Client: The target is a STAS domain-containing protein from the TACK group: MSERRKVLIDVFPTGICGCGQRQSENIELFNLMREVKRDFEGKVELNIMDYGTHIDEALLRLNQILEASGKGRLIELGLGAQLFRSLIPLIAINGKIAFTTSVPSKEALYAKIREALMT

The starting nanobody is: QVQLQESGGGLVQTGGSLRLSCKASGRTSDIILMAWSRQAPGKQREFVASIIIRDGETYYSGSVKGRFTVSRDNAKETVYLQMNDLKPEDSAVYYCAAILLLPEDDGYVVGPYWGRGTQVTVSS

The predicted pose of the binder on its target:
């Protein structure tokens, strides 16, 4: 038995963006991530990209995910922060967008995680 | 696929005002961000203003903040740029841009799609 790589899950929660904070959505998202960590212990690695406290790191990671999805370098157009705010909450699995603009159901998220574990 | 058509450019005196419009057609329900950029002769294209479609939040470059206002008409998928207190350095071709999020399984960001541009000339 040999598992050499965990499934990487990047999580971009809803933060303060000058138009308010969606606290209940963030609570729902973090509760879901706590369940993922429990139910997939040792099989997933969660990377929480909190826009409100680490914006430069979050924008860099988002750009990497967009490049992997065949998208251009949107940061160079001065649109990186605006694009980030347009897409959160966002979950990426192994560097590819899986869910965006809303928190997924547990069933939908688990299906994608299980799919990623089999590859 | 989205097409963008700008209008409202023209010649105006220093201190004057213009209102640009950008009308989107095609897959307009997938647009998540619209922006204005401009390019003067011999210069690189620069960001002017943007609006996030979902919540209406707006952003401005430092050179236009306080003078320009971006807004939208939700019913018509039209974005506006109100330009007040115009200066000769605001002279440029103004371009509208749209970025889309397609509803495919993986989520798919496309764009920017650009309009043809509209000339703004501010005389002293």
């Amino acid at each position: 038995m040999s598992e050499r790589r965990k499934v990487l899950i990047d999580v971009f929660p809803t933060g303060i963006c000058g138009c308010g904070q969606r606290q209940s959505e963030n609570i729902e998202l973090f509760n879901l991530m706590r369940e993922v960590k429990r139910d997939f212990e040792g099989k997933v690695e969660l990377n929480i990209m909190d826009y409100g406290t680490h914006i430069d790191e979050a924008l860099l990671r988002l750009n990497q995910i967009l490049e992997a999805s065949g998208k251009g370098r949107l940061i160079e157009l001065g649109l990186g922060a605006q694009l980030f705010r347009s897409l959160i909450p966002l979950i990426a699995i192994n560097g590819k967008i899986a869910f965006t603009t809303s928190v997924p159901s547990k069933e939908a998220l688990y299906a994608k995680i299980r799919e990623a574990l089999m590859t | 696929q989205v097409q963008l058509q700008e209008s409202g450019g023209g010649l105006v005196q220093t201190g004057g005002s213009l209102r640009l419009s950008c009308k989107a057609s095609g897959r307009t329900s997938d647009i998540i961000l619209m922006a204005w950029s401009r390019q003067a002769p011999g210069k690189q294209r620069e960001f002017v203003a943007s609006i996030i479609i979902r919540d209406g939040e707006t952003y401005y470059s430092g050179s236009v903040k306080g003078r320009f206002t971006v807004s939208r008409d939700n019913a018509k998928e039209t974005v506006y740029l109100q330009m007040n207190d115009l200066k000769p350095e605001d002279s440029a071709v103004y371009y509208c841009a749209a970025i889309l999020l397609l509803p495919e399984d993986d989520g798919y960001v496309v764009g920017p799609y650009w309009g043809r541009g509209t000339q703004v000339t501010v005389s002293s």

How does it sit?

Consultant: Numbering each chain sequentially, its CDR1 and CDR2 loops meet the target's L79, Q82 and R85 to I88, with framework F47 also against L79. CDR3 reaches target residues including L66, K71, L74, L77 and K96. All structures and outcomes here are computed predictions, untested by experiment.

Client: Binder S50 hydrogen-bonds to target Q82. Will the target be bound less tightly after S50→A?

Consultant: Yes, far less tightly, by prediction. No reliable pose emerges. Alanine lacks the hydroxyl, so that hydrogen bond probably matters.

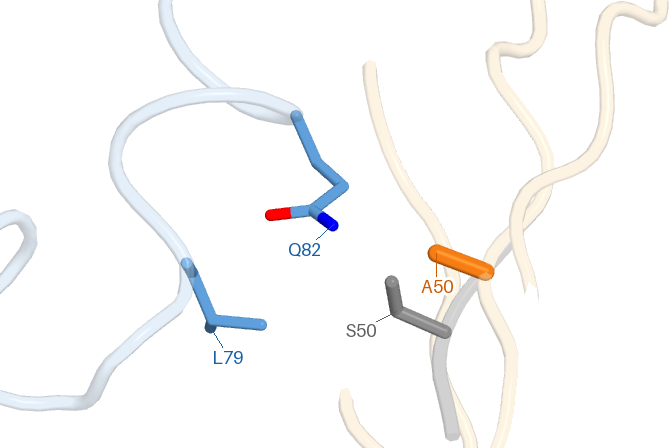
S50→A near target L79 and Q82, with the old side chain gray, the new one orange and target residues blue. In every panel, a dashed line is a polar contact in that particular model; the text counts only contacts that most of the models share.

Client: A35 in CDR1 only grazes target L79. Tell me plainly whether A35→V helps or harms binding.

Consultant: It is predicted to help, and this mutant becomes the working design. Valine rests against L79, probably filling a hydrophobic gap, although binder D106 loses its salt bridge to target K96.

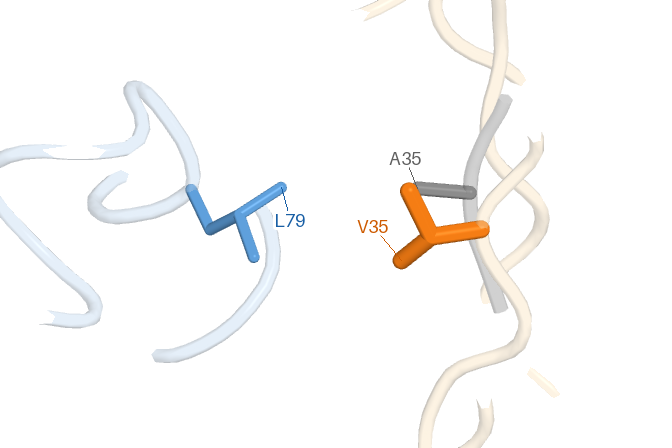
A35→V beside target L79.

Client: I99 in CDR3 lies against target L74 and L83. How does I99→L alter recognition?

Consultant: Predicted recognition worsens greatly, with no dependable pose. Leucine is similarly hydrophobic but branches differently, so shape seems important here.

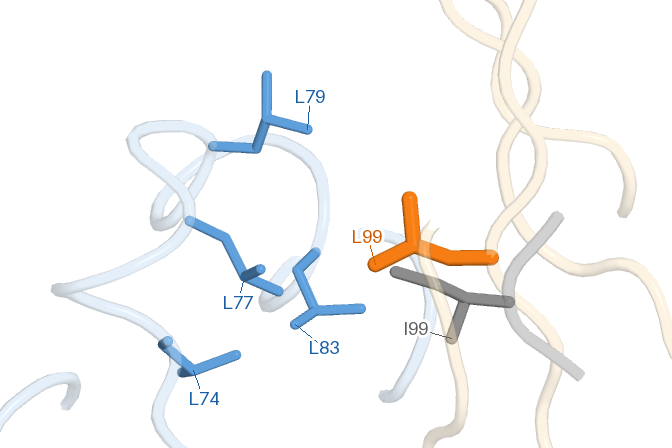
I99→L among target L74, L77, L79 and L83.

Client: Binder S50 bonds to target Q82, while G107 in CDR3 skims target I97 and T100. Does S50→D/G107→L favour binding or disfavour it?

Consultant: It strongly disfavours predicted binding. The aspartate forms a salt bridge with target R85 and the leucine meets I97, but the pose shifts, taking binder L33 and F47 off target L79. Either mutation could be responsible.

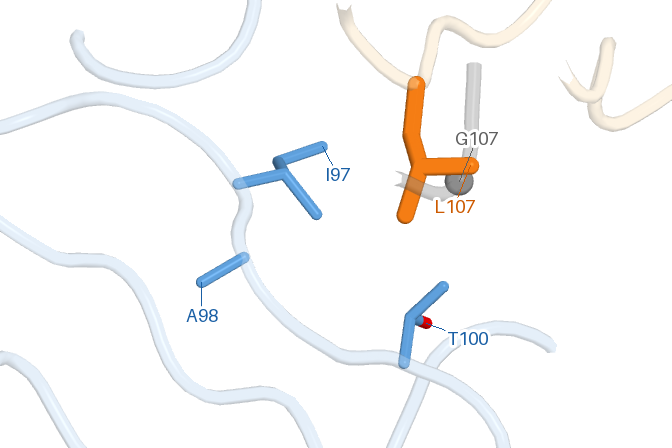
G107→L near target I97, A98 and T100.

Client: I52 in CDR2 touches target Q82, R85 and S86. True or false: I52→S makes a weaker binder.

Consultant: True, far weaker in the prediction, with no trustworthy pose. Small, polar serine probably cannot cover this helix as isoleucine does.

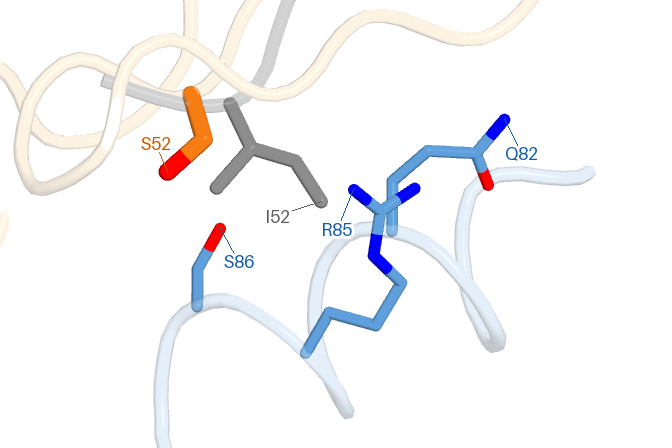
I52→S beside target Q82, R85 and S86.

Client: Binder V35 contacts target L79, and binder I99 contacts target L74 and L83. Will binding be looser after V35→M/I99→M?

Consultant: Yes, it is expected to be much looser, and no convincing pose appears. Long, flexible methionines may fit poorly where compact, branched residues sit, though their effects cannot be separated.

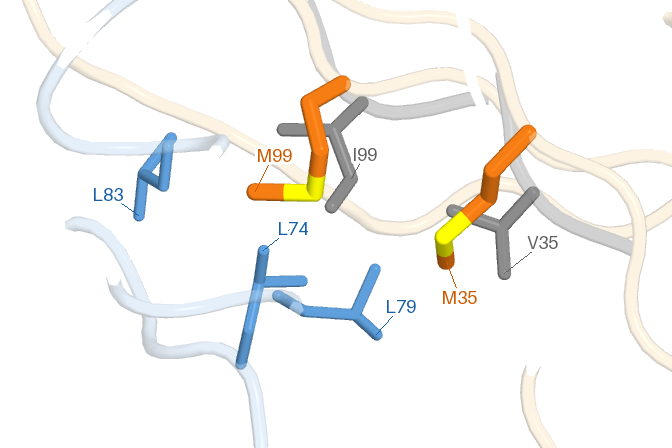
V35→M/I99→M with target L74, L79 and L83.

Client: G111 in CDR3 hardly reaches target K71, R73 and L74. Does G111→D help or harm?

Consultant: It helps predicted binding and joins the working design. Aspartate lies against K71, binder Y108 gains a backbone hydrogen bond with target I97, and binder D106 regains its bridge to target K96. Replacing flexible glycine may steady the loop.

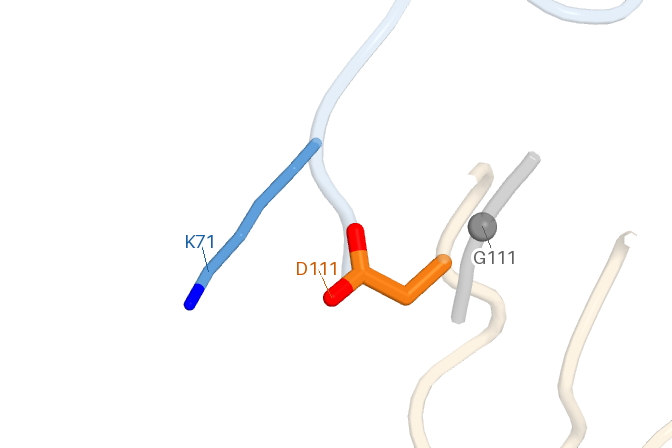
G111→D beside target K71.

Client: I32 in CDR1 touches target S86 and L87. Y108 in CDR3 pairs with target I97 and contacts A98 and T100. How does I32→Q/Y108→I alter recognition?

Consultant: Modelled recognition becomes much worse. Glutamine finds no lasting contact, while isoleucine keeps the backbone bond but loses T100. The pose shifts, breaking binder S50's bond to target Q82. Lost hydrophobic contact at either site could contribute.

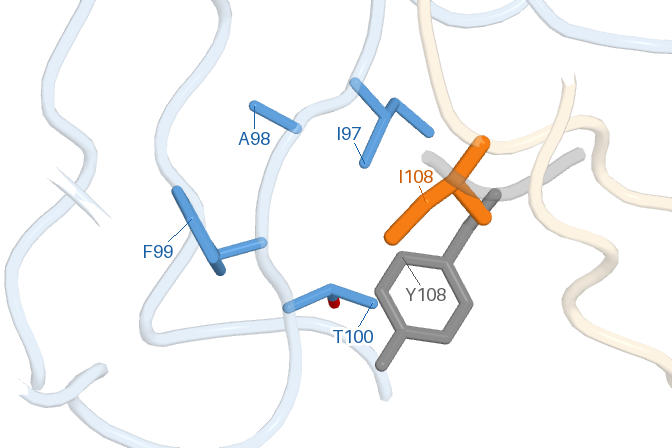
Y108→I alongside target I97, A98, F99 and T100.

Client: In CDR3, D105 has no stable contact, while D106 bridges to target K96 and makes a backbone hydrogen bond to target K112. Does D105→A/D106→W favour binding?

Consultant: It does in the prediction, and both mutations enter the working design. Tryptophan keeps the backbone bond and spreads across target I93, K96, I97, A98 and K112. That broad coverage plausibly outweighs the lost salt bridge. Alanine has no steady partner, but could contribute indirectly.

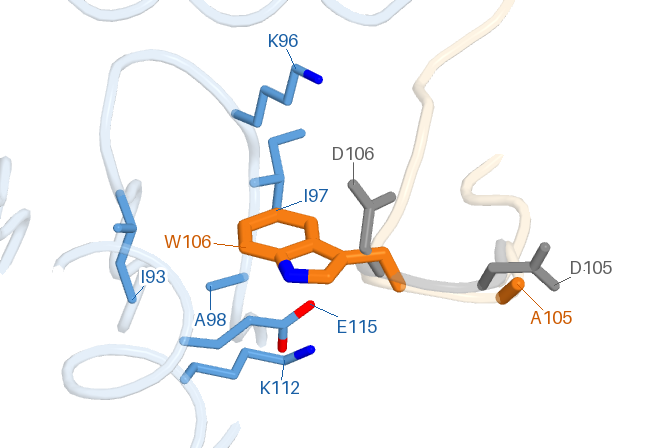
D105→A/D106→W near target I93, K96, I97, A98, K112 and E115.

Client: Binder S50 bonds to target Q82, and binder I52 leans on Q82 and R85. True or false: S50→H/I52→T weakens binding.

Consultant: True, computed binding is far weaker. Histidine touches Q82 without the hydrogen bond, and threonine merely brushes target S86. Both losses probably hurt, given the earlier single mutants.

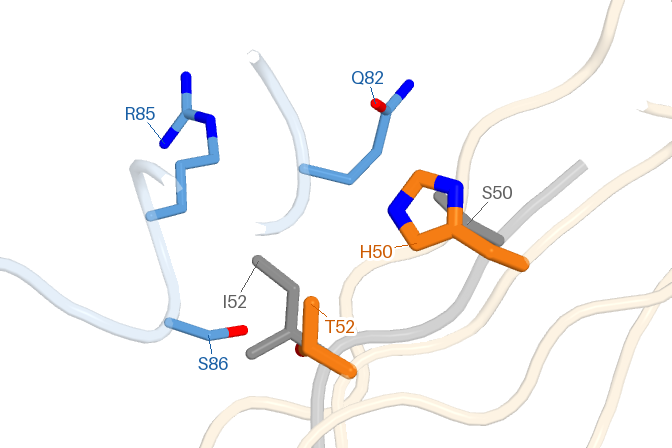
S50→H/I52→T with target Q82, R85 and S86.

Client: Y59 in CDR2 covers target A81, Q82 and R85, hydrogen-bonding to R85. Binder D111 bonds to target K71's backbone. Will the target be held less tightly after Y59→W/D111→R?

Consultant: No, about equally tightly by prediction, so the working design stays. Tryptophan keeps A81 and Q82, and arginine touches K71 despite their like charges. A negative charge at binder position 111 seems inessential, unless the mutations offset each other.

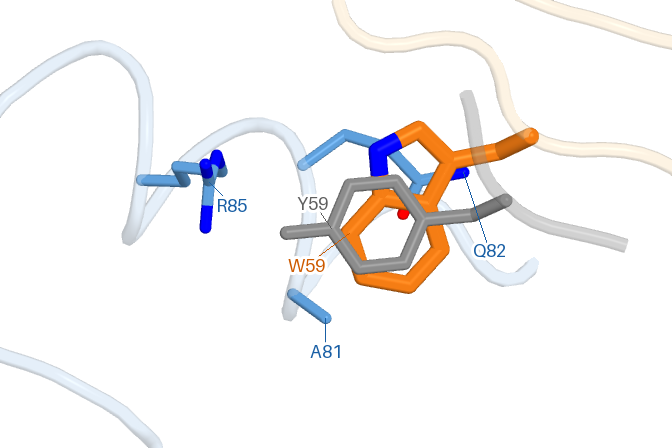
Y59→W beside target A81, Q82 and R85.

Client: R54 in CDR2 hydrogen-bonds to the backbone of target R85 and I88, but sits near the target's positive R22. Plainly, does R54→Y help or harm?

Consultant: It harms predicted binding. Tyrosine only grazes R22 and R85. The backbone bonds are apparently worth more than relief from charge repulsion.

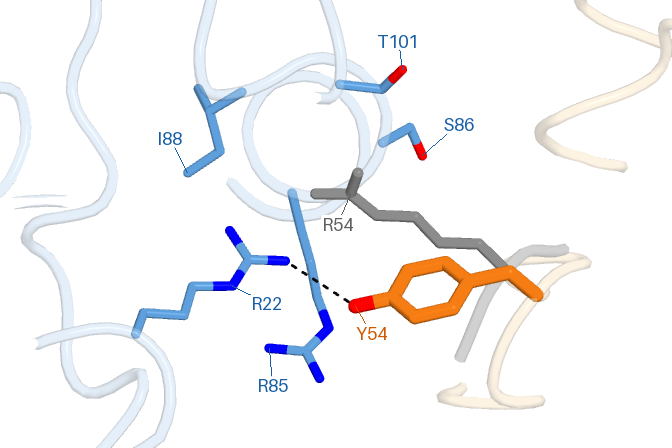
R54→Y near target R22, R85, S86, I88 and T101.

Client: Binder V35 rests on target L79. How does the reversion V35→A alter recognition?

Consultant: Recognition is predicted to worsen. Alanine scarcely reaches L79, which supports the idea that valine fills a gap there.

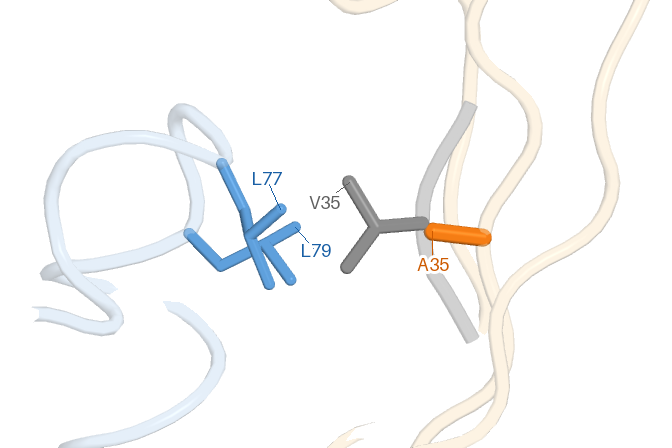
V35→A near target L77 and L79.

Client: V110 in CDR3 sits against target L66 and L74. Does V110→P favour binding or disfavour it?

Consultant: It heavily disfavours modelled binding. Proline leaves both leucines and just brushes target K71, while binder I32 and L101 lose target L87. Its ring may bend the loop away from this hydrophobic surface.

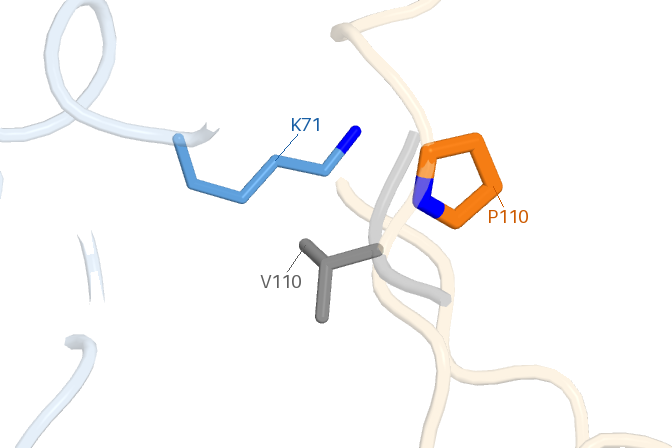
V110→P near target K71, with the old binder laid onto the new pose.

Client: Binder V35 touches target L79, and E57 in CDR2 touches target R85. True or false: V35→G/E57→P makes a weaker binder.

Consultant: True, a much weaker one is predicted. Neither new residue holds a contact, and binder R54 and D55 lose their bonds to R85. Glycine probably reopens the gap, and proline may distort CDR2, but their shares are unknown.

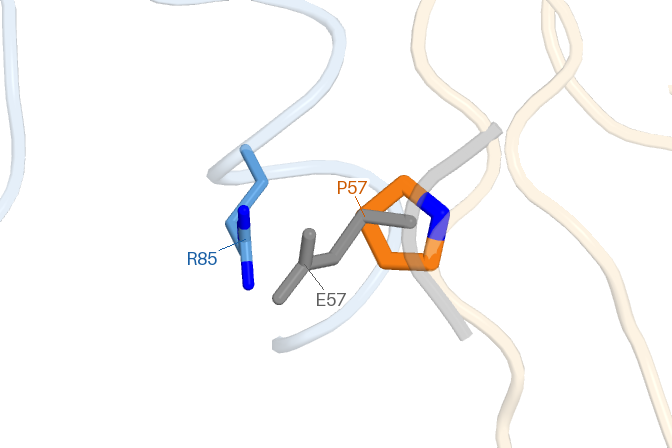
E57→P beside target R85.

Client: L33 in CDR1 contacts target L79 and Q82, and binder E57 lies along target R85. Will binding be less tight after L33→R/E57→D?

Consultant: Yes, far less tight, as modelled. Arginine hydrogen-bonds to target Q82 and S86 but leaves L79, while aspartate forms a salt bridge with R85. The polar bonds may not repay placing a charge beside a hydrophobic patch, though neither mutation is seen alone.

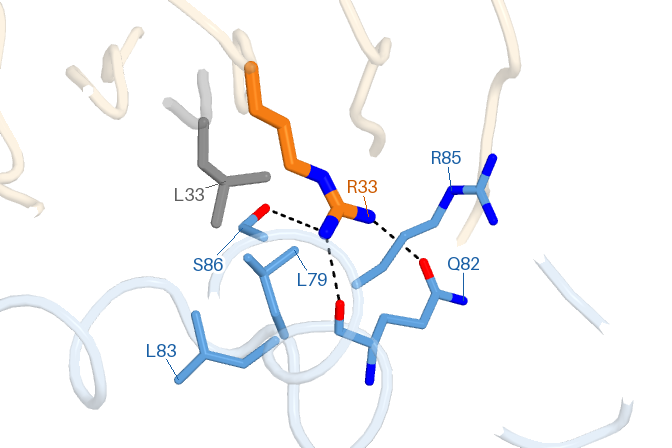
L33→R among target L79, Q82, L83, R85 and S86.

Client: D30 in CDR1 has no steady partner on the target. Does D30→S help or harm?

Consultant: Neither, really, in the prediction, and the working design keeps aspartate. Serine also makes no lasting contact, which probably explains the indifference.

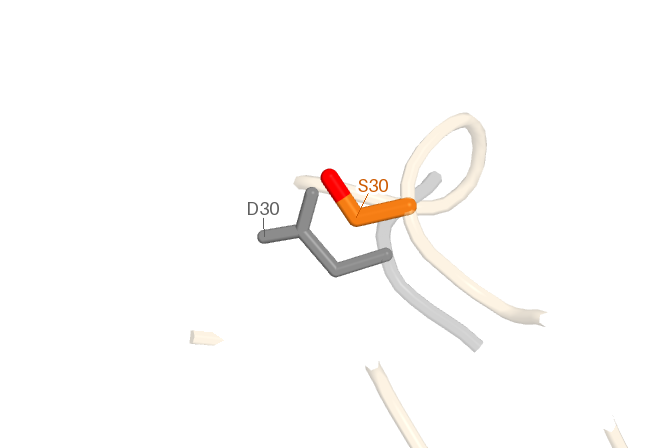
D30→S, with no target residue close enough to draw.

Client: Binder Y59 contacts target A81, Q82 and R85, and V109 in CDR3 touches target S69. How does Y59→D/V109→P alter recognition?

Consultant: Predicted recognition is about unchanged, and the mutant is not carried forward. Aspartate retains only Q82, while proline meets target L74 and I97 and makes a backbone hydrogen bond to target K71. Gains and losses may cancel.

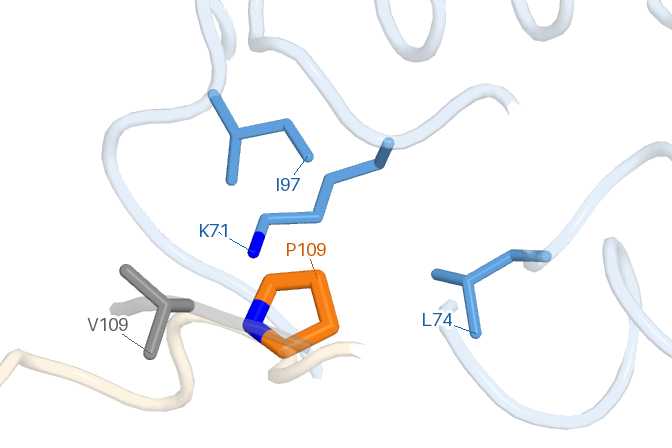
V109→P near target K71, L74 and I97, with the old binder laid onto the new pose.

Client: Which design comes out best overall?

Consultant: The one carrying A35→V/D105→A/D106→W/G111→D, predicted to bind far better than the start, with a confidently modelled interface: QVQLQESGGGLVQTGGSLRLSCKASGRTSDIILMVWSRQAPGKQREFVASIIIRDGETYYSGSVKGRFTVSRDNAKETVYLQMNDLKPEDSAVYYCAAILLLPEAWGYVVDPYWGRGTQVTVSS

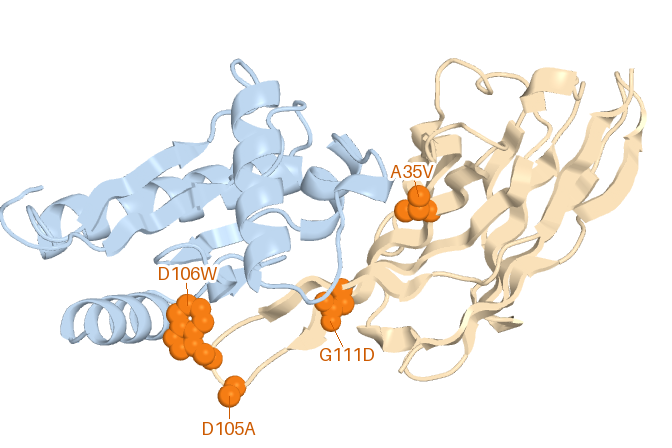
The whole final complex, with the target pale blue, the binder pale orange and side chains that differ from the start as orange spheres.

Client: So what does this target want from a binder?

Consultant: The predictions favour closely fitting hydrophobic side chains on its leucines: binder L33 and V35 at target L79, and binder I99 and V110 around target L74. Around target Q82 and R85, they favour a small hydroxyl at binder position 50, isoleucine at 52 and a backbone-bonding arginine at 54. Along the target's I97 strand they favour aromatic binder residues, W106 and Y108, though that evidence comes from paired mutations. Binder position 111 does better with aspartate than glycine, while 30 and, less certainly, 59 and 109 tolerate change.

They argue against shrinking binder positions 35 or 52, reshaping 99, putting proline at 110, or trading hydrophobic contact for extra salt bridges.